Student: What surface of the target does this minibinder cover?

Tutor: A mostly helical patch, mixing hydrophobic and charged side chains, on a GreA/GreB family elongation factor from Verrucomicrobiaceae. Every structure and every effect on binding here is a computed judgement of a modelled interface, not a measurement.

Student: The target sequence is: MNSPLLSEADLARLESIHDLTSPPPQPSHEQRLALAGYLAFAAATDDPSSLDLRVGFGDEVILLSPSDATDDFRLRIVMPHEADPAEGRISVLAPVSLAVLGHEKGRVVSWQANGAMRQMRIAEVRKQREASLAPLSS

The starting binder is: SNAEEAIERLEEKLARLEEEKGGKISKEELEELYEAYVEAFKELLEAKEEEGELSEEEVDKLTDRFLKLRKRIMKYLKKQ

Computed backbone of the complex, before any changes:
């Protein structure tokens, strides 16, 4: 199955955004629908070993073009209020973020950008250490 | 719409199970409900994309209903 797999904490983060209980900026109608579609099909686990190769909040992700290995895109998926694109921190509400969140290293993903479909491979996932992430404020 | 009728039927089915069984709905019944929920939500996505007859407000309200139903189903599954 191609379903994304999340930690319970990441699932709770997404639910807080959809339920409008997280800090602004709040999602647009289209962003809420995209998030709801993601949530309808996503699975969750409390087993951290199942997530070793999967993109989660806070992880460093490297995307590479399938046709040009020198064309890369580095990001870290964060809550909307934490976004700072100049630092590579991309809101989970961005199309690229939903395209990669919960998916495994090696997967080719696609998203819409500037009226065109982009396609890249998840080339690396560097997991955020649990000790350096406070376990919670989600 | 087909999606609105589907969510109504699922909401009614869960309410009936809650009334008849209290909080003791079987795992099999909950999994069946969840599968039907997934298929019904696919119908909402198709209606938005293909027909364009639902307003943004109607889509948003139906989406809220679907996700609230998902949370109710998952609450029971976690009690297993």
């Amino acid at each position: 199955m191609n379903s994304p797999l999340l930690s319970e904490a990441d699932l709770a983060r997404l639910e807080s955004i959809h339920d409008l209980t997280s800090p602004p900026p709040q999602p647009s109608h289209e962003q809420r629908l995209a998030l709801a579609g993601y949530l309808a099909f996503a699975a969750a686990t409390d087993d951290p070993s199942s997530l070793d190769l999967r993109v989660g909040f806070g992880d460093e992700v490297i995307l590479l073009s399938p046709s040009d290995a020198t064309d890369d895109f580095r990001l870290r998926i964060v809550m909307p209020h934490e976004a700072d694109p100049a630092e590579g921190r991309i809101s989970v509400l961005a199309p690229v973020s939903l395209a990669v969140l919960g998916h495994e290293k090696g997967r080719v993903v696609s998203w819409q950008a500037n009226g065109a479909m982009r396609q890249m491979r998840i080339a690396e996932v560097r997991k955020q250490r649990e000790a350096s992430l406070a376990p919670l404020s989600s | 719409s087909n999606a609105e009728e589907a969510i109504e039927r699922l909401e009614e089915k869960l309410a009936r199970l809650e009334e008849e069984k209290g909080g003791k709905i079987s795992k099999e019944e909950l999994e069946e409900l969840y599968e039907a929920y997934v298929e019904a939500f696919k119908e909402l996505l198709e209606a938005k994309e293909e027909e364009g007859e639902l307003s943004e407000e109607e889509v948003d309200k139906l989406t809220d209903r679907f996700l609230k139903l998902r949370k109710r189903i998952m609450k029971y599954l976690k009690k297993q």

What happens in the first round, with binder Asp60 to Gln?

Tutor: Predicted affinity is about the same, so the starting design remains the current lead. Position 60 is in helix 3, but neither version can be placed reliably on the target, leaving no contacts to compare.

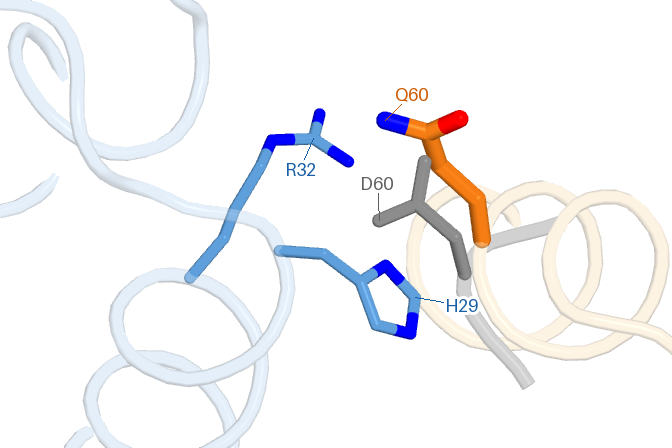
Binder Asp60 to Gln, with the old side chain gray, the new one orange, and target His29 and Arg32 blue. Each close-up shows one of several predicted models, with close polar atoms joined by dashes; the text follows the consensus of the predictions, so the two can differ.

Student: And Val59 to Phe, next door?

Tutor: Computed binding goes down, and valine stays. Phenylalanine is much bulkier, but with the docking still uncertain for both designs, the cause is unclear.

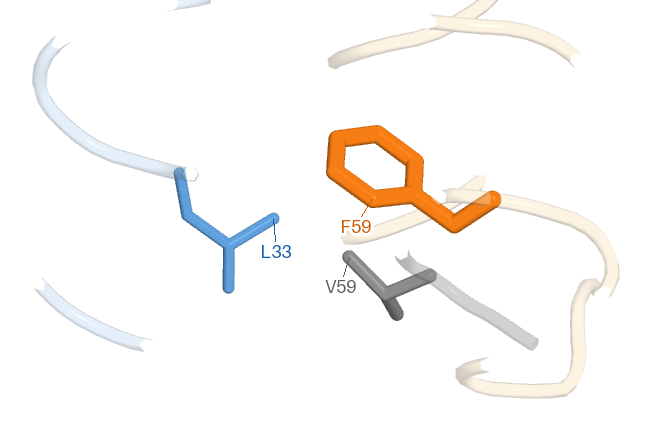
Binder Val59 to Phe, with target Leu33.

Student: What about Lys68 to Glu, further along binder helix 3?

Tutor: Predicted affinity is far higher, and this becomes the current lead. The binder now takes up a definite position, yet Glu68 only grazes target His18. Reversing the charge may improve the electrostatics, but such a faint contact doesn't explain the gain.

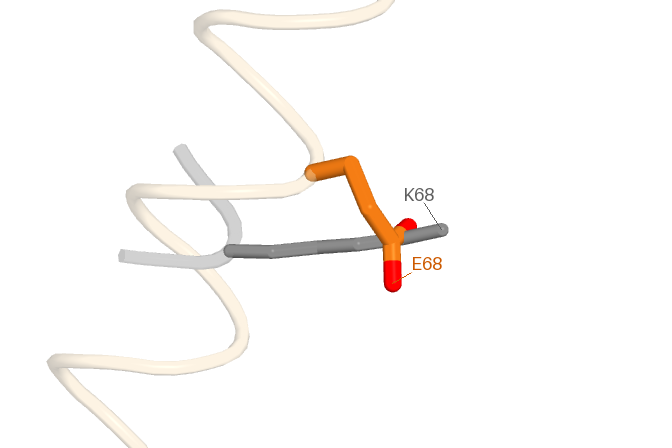
Binder Lys68 to Glu, with no target residue near enough to draw.

Student: How does binder Arg70 to Asn fare?

Tutor: It is predicted to bind far more weakly. In the current lead, Arg70 on helix 3 rests against target Glu15 and Leu39 and forms a salt bridge with that glutamate. With asparagine, the binder has no dependable placement, probably because a short, neutral side chain supplies neither the reach nor the charge.

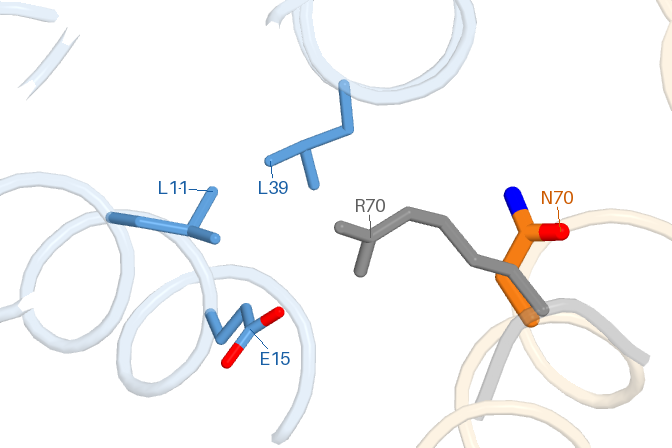
Binder Arg70 to Asn, overlaid on the earlier pose, with target Leu11, Glu15 and Leu39.

Student: What does Lys78 to Arg do to the binder?

Tutor: Computed binding goes up, and the replacement is kept. Either residue, near the end of helix 3, makes a salt bridge with target Glu15, while binder Lys71 loses its contact with target Asp19. Arginine's broad guanidinium group may pair better with the carboxylate.

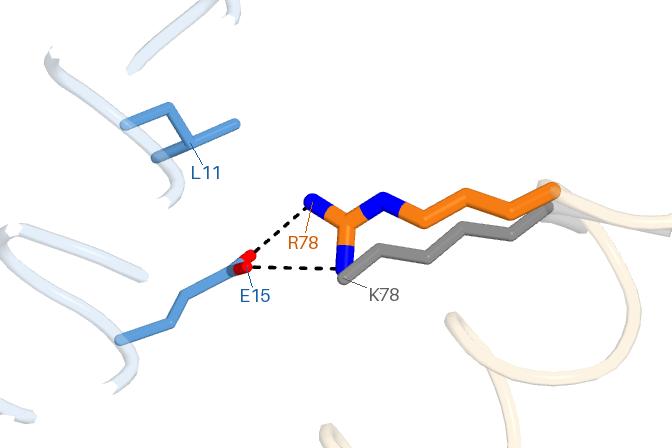
Binder Lys78 to Arg, with target Leu11 and Glu15.

Student: And Tyr34 to Lys, in binder helix 2?

Tutor: Predicted affinity is lower than the current lead's. Tyrosine hydrogen bonds to the backbone of target Leu39 and Ala40, whereas lysine merely brushes target Ala42. The rigid ring presumably holds its hydroxyl where a flexible lysine doesn't settle.

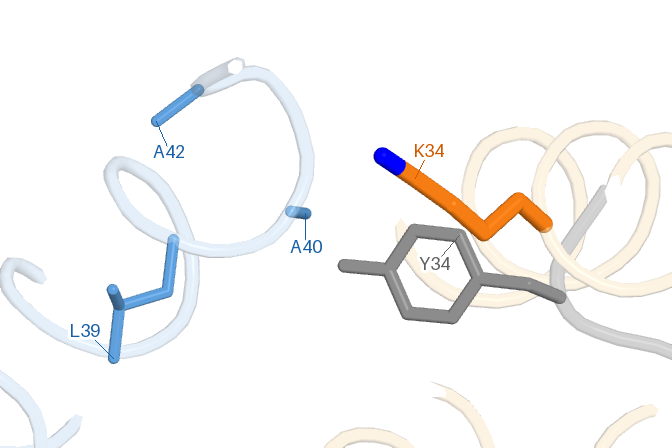
Binder Tyr34 to Lys, with target Leu39, Ala40 and Ala42.

Student: What comes of binder Phe41 to Lys?

Tutor: Computed binding goes down sharply. This helix 2 ring lies across target Leu33, Ala36, Gly37 and Ala40, and with lysine no convincing binding arrangement emerges. Alanine and glycine leave a shallow, nonpolar surface, which likely suits an aromatic ring and offers a charge no partner.

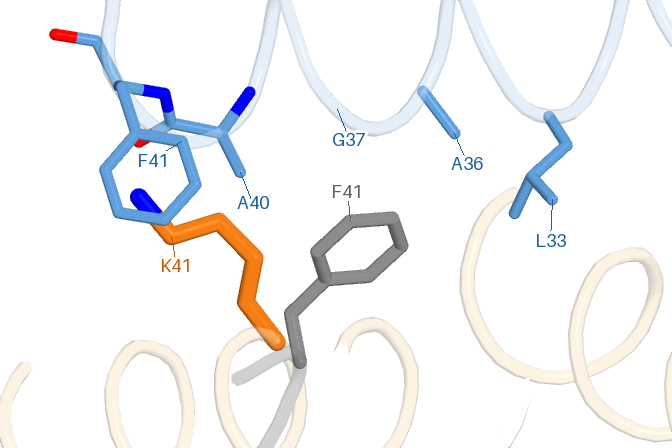
Binder Phe41 to Lys, overlaid on the earlier pose, with target Leu33, Ala36, Gly37, Ala40 and Phe41.

Student: How about binder Arg70 to Ile?

Tutor: Predicted affinity is much lower. Arginine's packing against target Glu15 and Leu39, and its salt bridge, give way to uncertain docking. Isoleucine could in principle pack against a leucine, so hydrophobicity alone seems insufficient here.

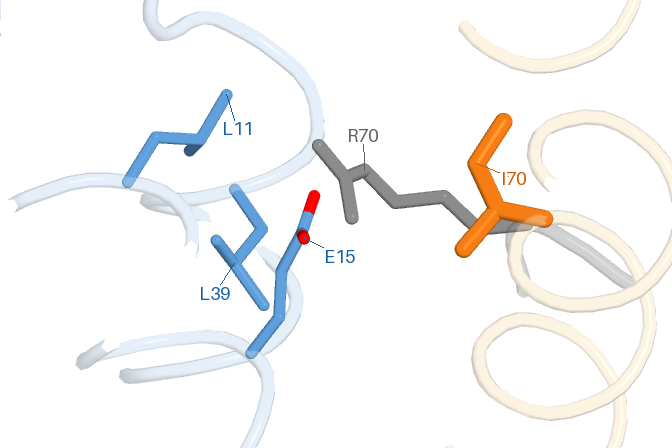
Binder Arg70 to Ile, overlaid on the earlier pose, with target Leu11, Glu15 and Leu39.

Student: And the round with binder Arg78 to Phe?

Tutor: That variant is predicted to bind much more weakly, so arginine stays. The salt bridge to target Glu15 disappears, and phenylalanine finds no lasting contact. Binder Tyr34 also loses its hydrogen bond to target Leu39, and binder Thr63 its packing against target Arg32. Since lysine and arginine both bridge to Glu15, positive charge appears to matter.

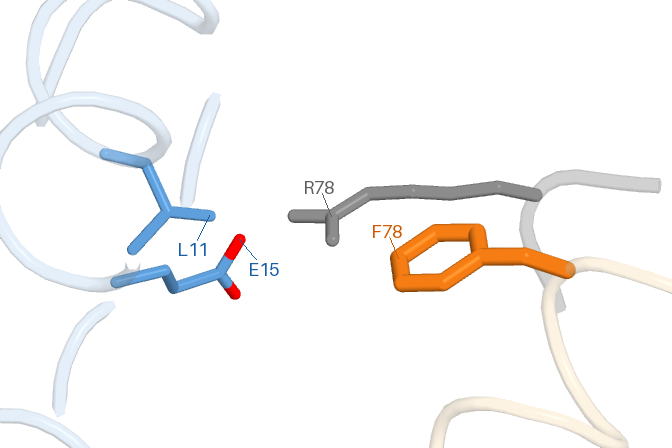
Binder Arg78 to Phe, with target Leu11 and Glu15.

Student: What follows from Asp64 to Tyr, in binder helix 3?

Tutor: The design is predicted to bind more tightly and becomes the current lead. Aspartate's salt bridge with target Arg32 is traded for a ring lying against target His18. Binder Leu67 now packs against Arg32, and binder Glu68 gains a hydrogen bond to His18. Together, these plausibly outweigh the lost charge pair.

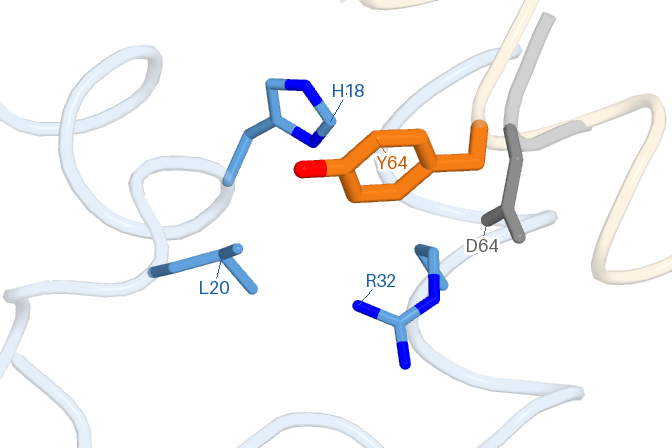
Binder Asp64 to Tyr, with target His18, Leu20 and Arg32.

Student: What about binder Tyr34 to His?

Tutor: Computed binding goes down. Tyrosine packs against target Ala40 and hydrogen bonds to the backbone there and at Leu39, while histidine hardly reaches Ala40. The salt bridge from binder Lys48 to target Glu30 goes too, as does binder Glu56's contact with target His29. Like lysine, histidine apparently cannot put a donor where tyrosine does.

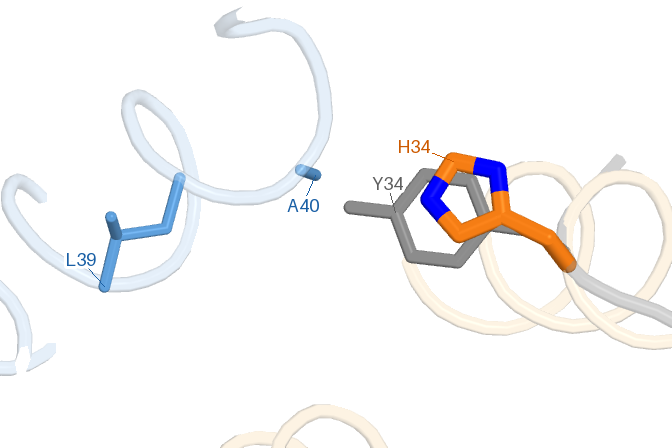
Binder Tyr34 to His, with target Leu39 and Ala40.

Student: How does binder Asp60 to Thr turn out?

Tutor: Predicted affinity is lower. In the current lead, aspartate packs against and hydrogen bonds to target His29 and forms a salt bridge with target Arg32. Threonine instead meets target Leu33, and the binder shifts. Binder Tyr37 gains a hydrogen bond to the backbone of target Ala40, and binder Phe41 and Lys42 reach target Phe41 and Met1, respectively. But binder Tyr34 loses its hold on target Leu39 and Ala40, and the new contacts seem not to compensate.

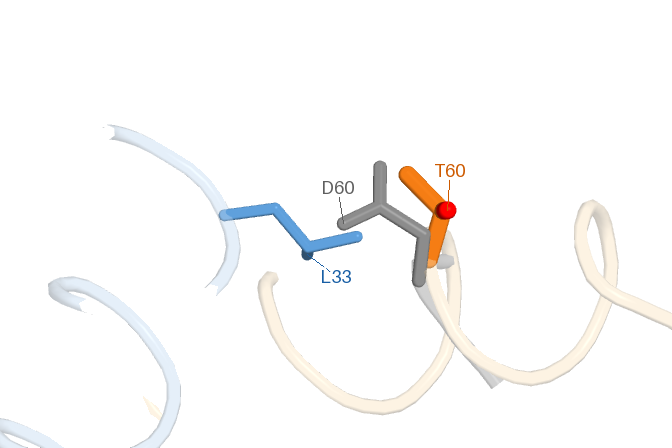
Binder Asp60 to Thr, with the old binder overlaid on the new pose, beside target Leu33.

Student: And binder Glu57 to Ala?

Tutor: Computed binding is essentially unchanged, and the current lead stands. Neither residue at this helix 3 position keeps in contact with the target, which may explain the tolerance, although binder Lys48 loses its salt bridge with target Glu30.

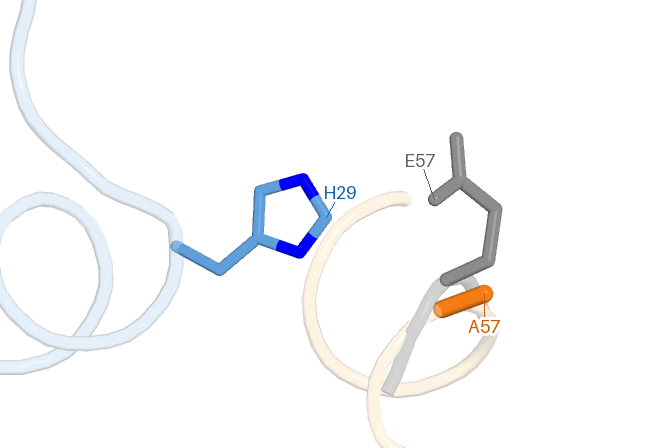
Binder Glu57 to Ala, with target His29.

Student: What does Leu44 to Ala do, in binder helix 2?

Tutor: Predicted affinity is far lower. Leucine only skims target Leu33 and alanine makes no stable contact, so direct interactions hardly account for it. However, binder Glu56 and Val59 come away from target His29 and Leu33, respectively. Leu44 may brace the binder's helices so that other residues sit properly.

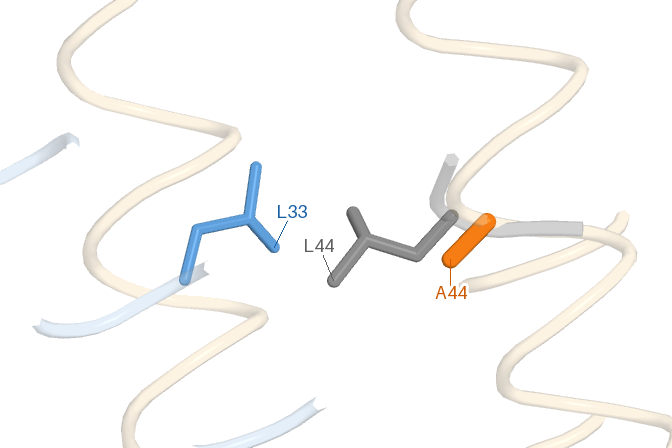
Binder Leu44 to Ala, with target Leu33.

Student: What happens with binder Arg70 to Gln?

Tutor: Computed binding goes down steeply. Here arginine hydrogen bonds to the backbone of target Leu39, besides its packing and its salt bridge to target Glu15. Glutamine leaves the binder's position unresolved. Taken with asparagine and isoleucine, this suggests a need for length and positive charge together.

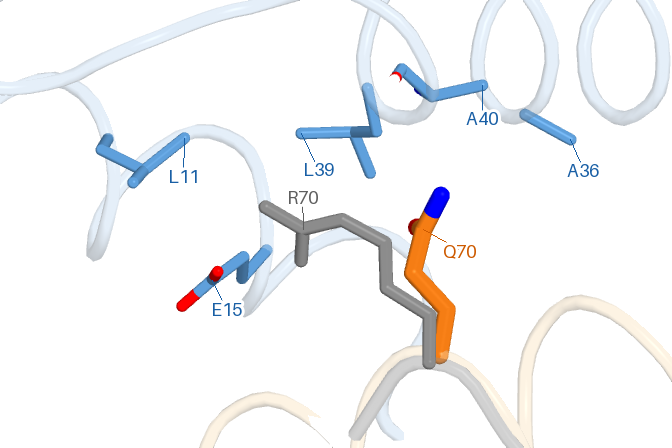
Binder Arg70 to Gln, overlaid on the earlier pose, with target Leu11, Glu15, Ala36, Leu39 and Ala40.

Student: And binder Lys48 to Met?

Tutor: It is predicted to bind far more weakly. From helix 2, lysine lies against target Leu33 and pairs with target Glu30. Methionine has a similar shape without the charge, and yields no trustworthy placement. Charge probably matters, but the salt bridge alone may not explain this, since Glu57 to Ala loses it with little effect.

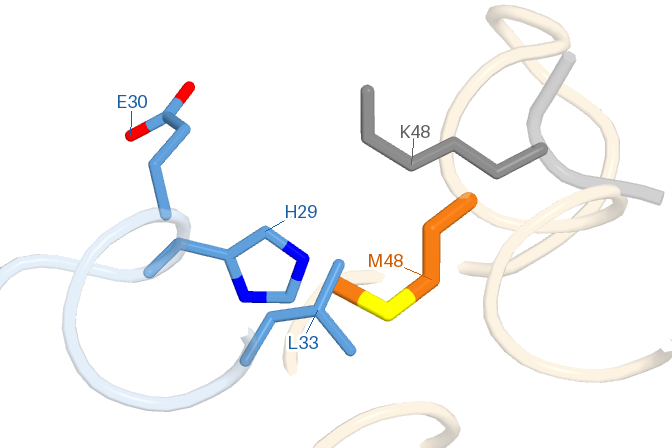
Binder Lys48 to Met, with target His29, Glu30 and Leu33.

Student: Which design comes out best overall?

Tutor: The one carrying Lys68 to Glu, Lys78 to Arg and Asp64 to Tyr. Its predicted affinity is far higher than the starting design's, and its interface is modelled with confidence.

Its sequence is: SNAEEAIERLEEKLARLEEEKGGKISKEELEELYEAYVEAFKELLEAKEEEGELSEEEVDKLTYRFLELRKRIMKYLRKQ

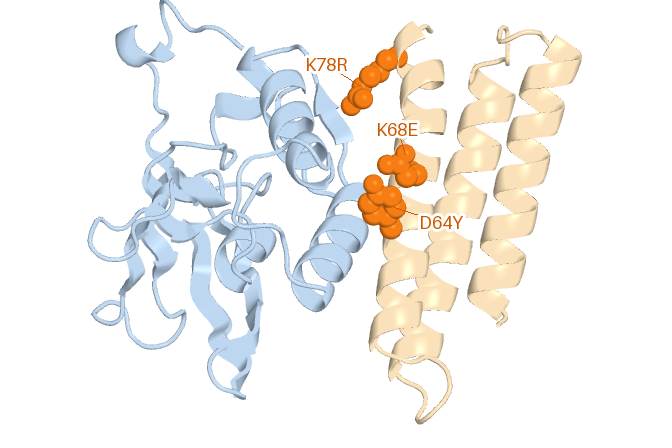
The final complex, with the target pale blue, the binder pale orange, and the changed side chains Tyr64, Glu68 and Arg78 as orange spheres.

Student: So what does this target want from a binder?

Tutor: The predictions favor a hydrophobic centre, with binder Phe41 over target Leu33, Ala36, Gly37 and Ala40, and binder Leu45, Val59 and Leu67 around it. They also favor leucine at binder position 44, perhaps as support, and tyrosines at 34, for the target backbone, and 64, for target His18.

Around that, they favor matched charges: binder Arg70 and Arg78 for target Glu15, binder Lys48 for target Glu30, and binder Asp60 for target Arg32 and His29. At binder position 68, beside target His18, glutamate is strongly preferred to lysine. They argue against putting a charge in place of the central ring, neutralizing those charged partners, trimming Leu44, or swapping Tyr34 for a shorter or more flexible donor.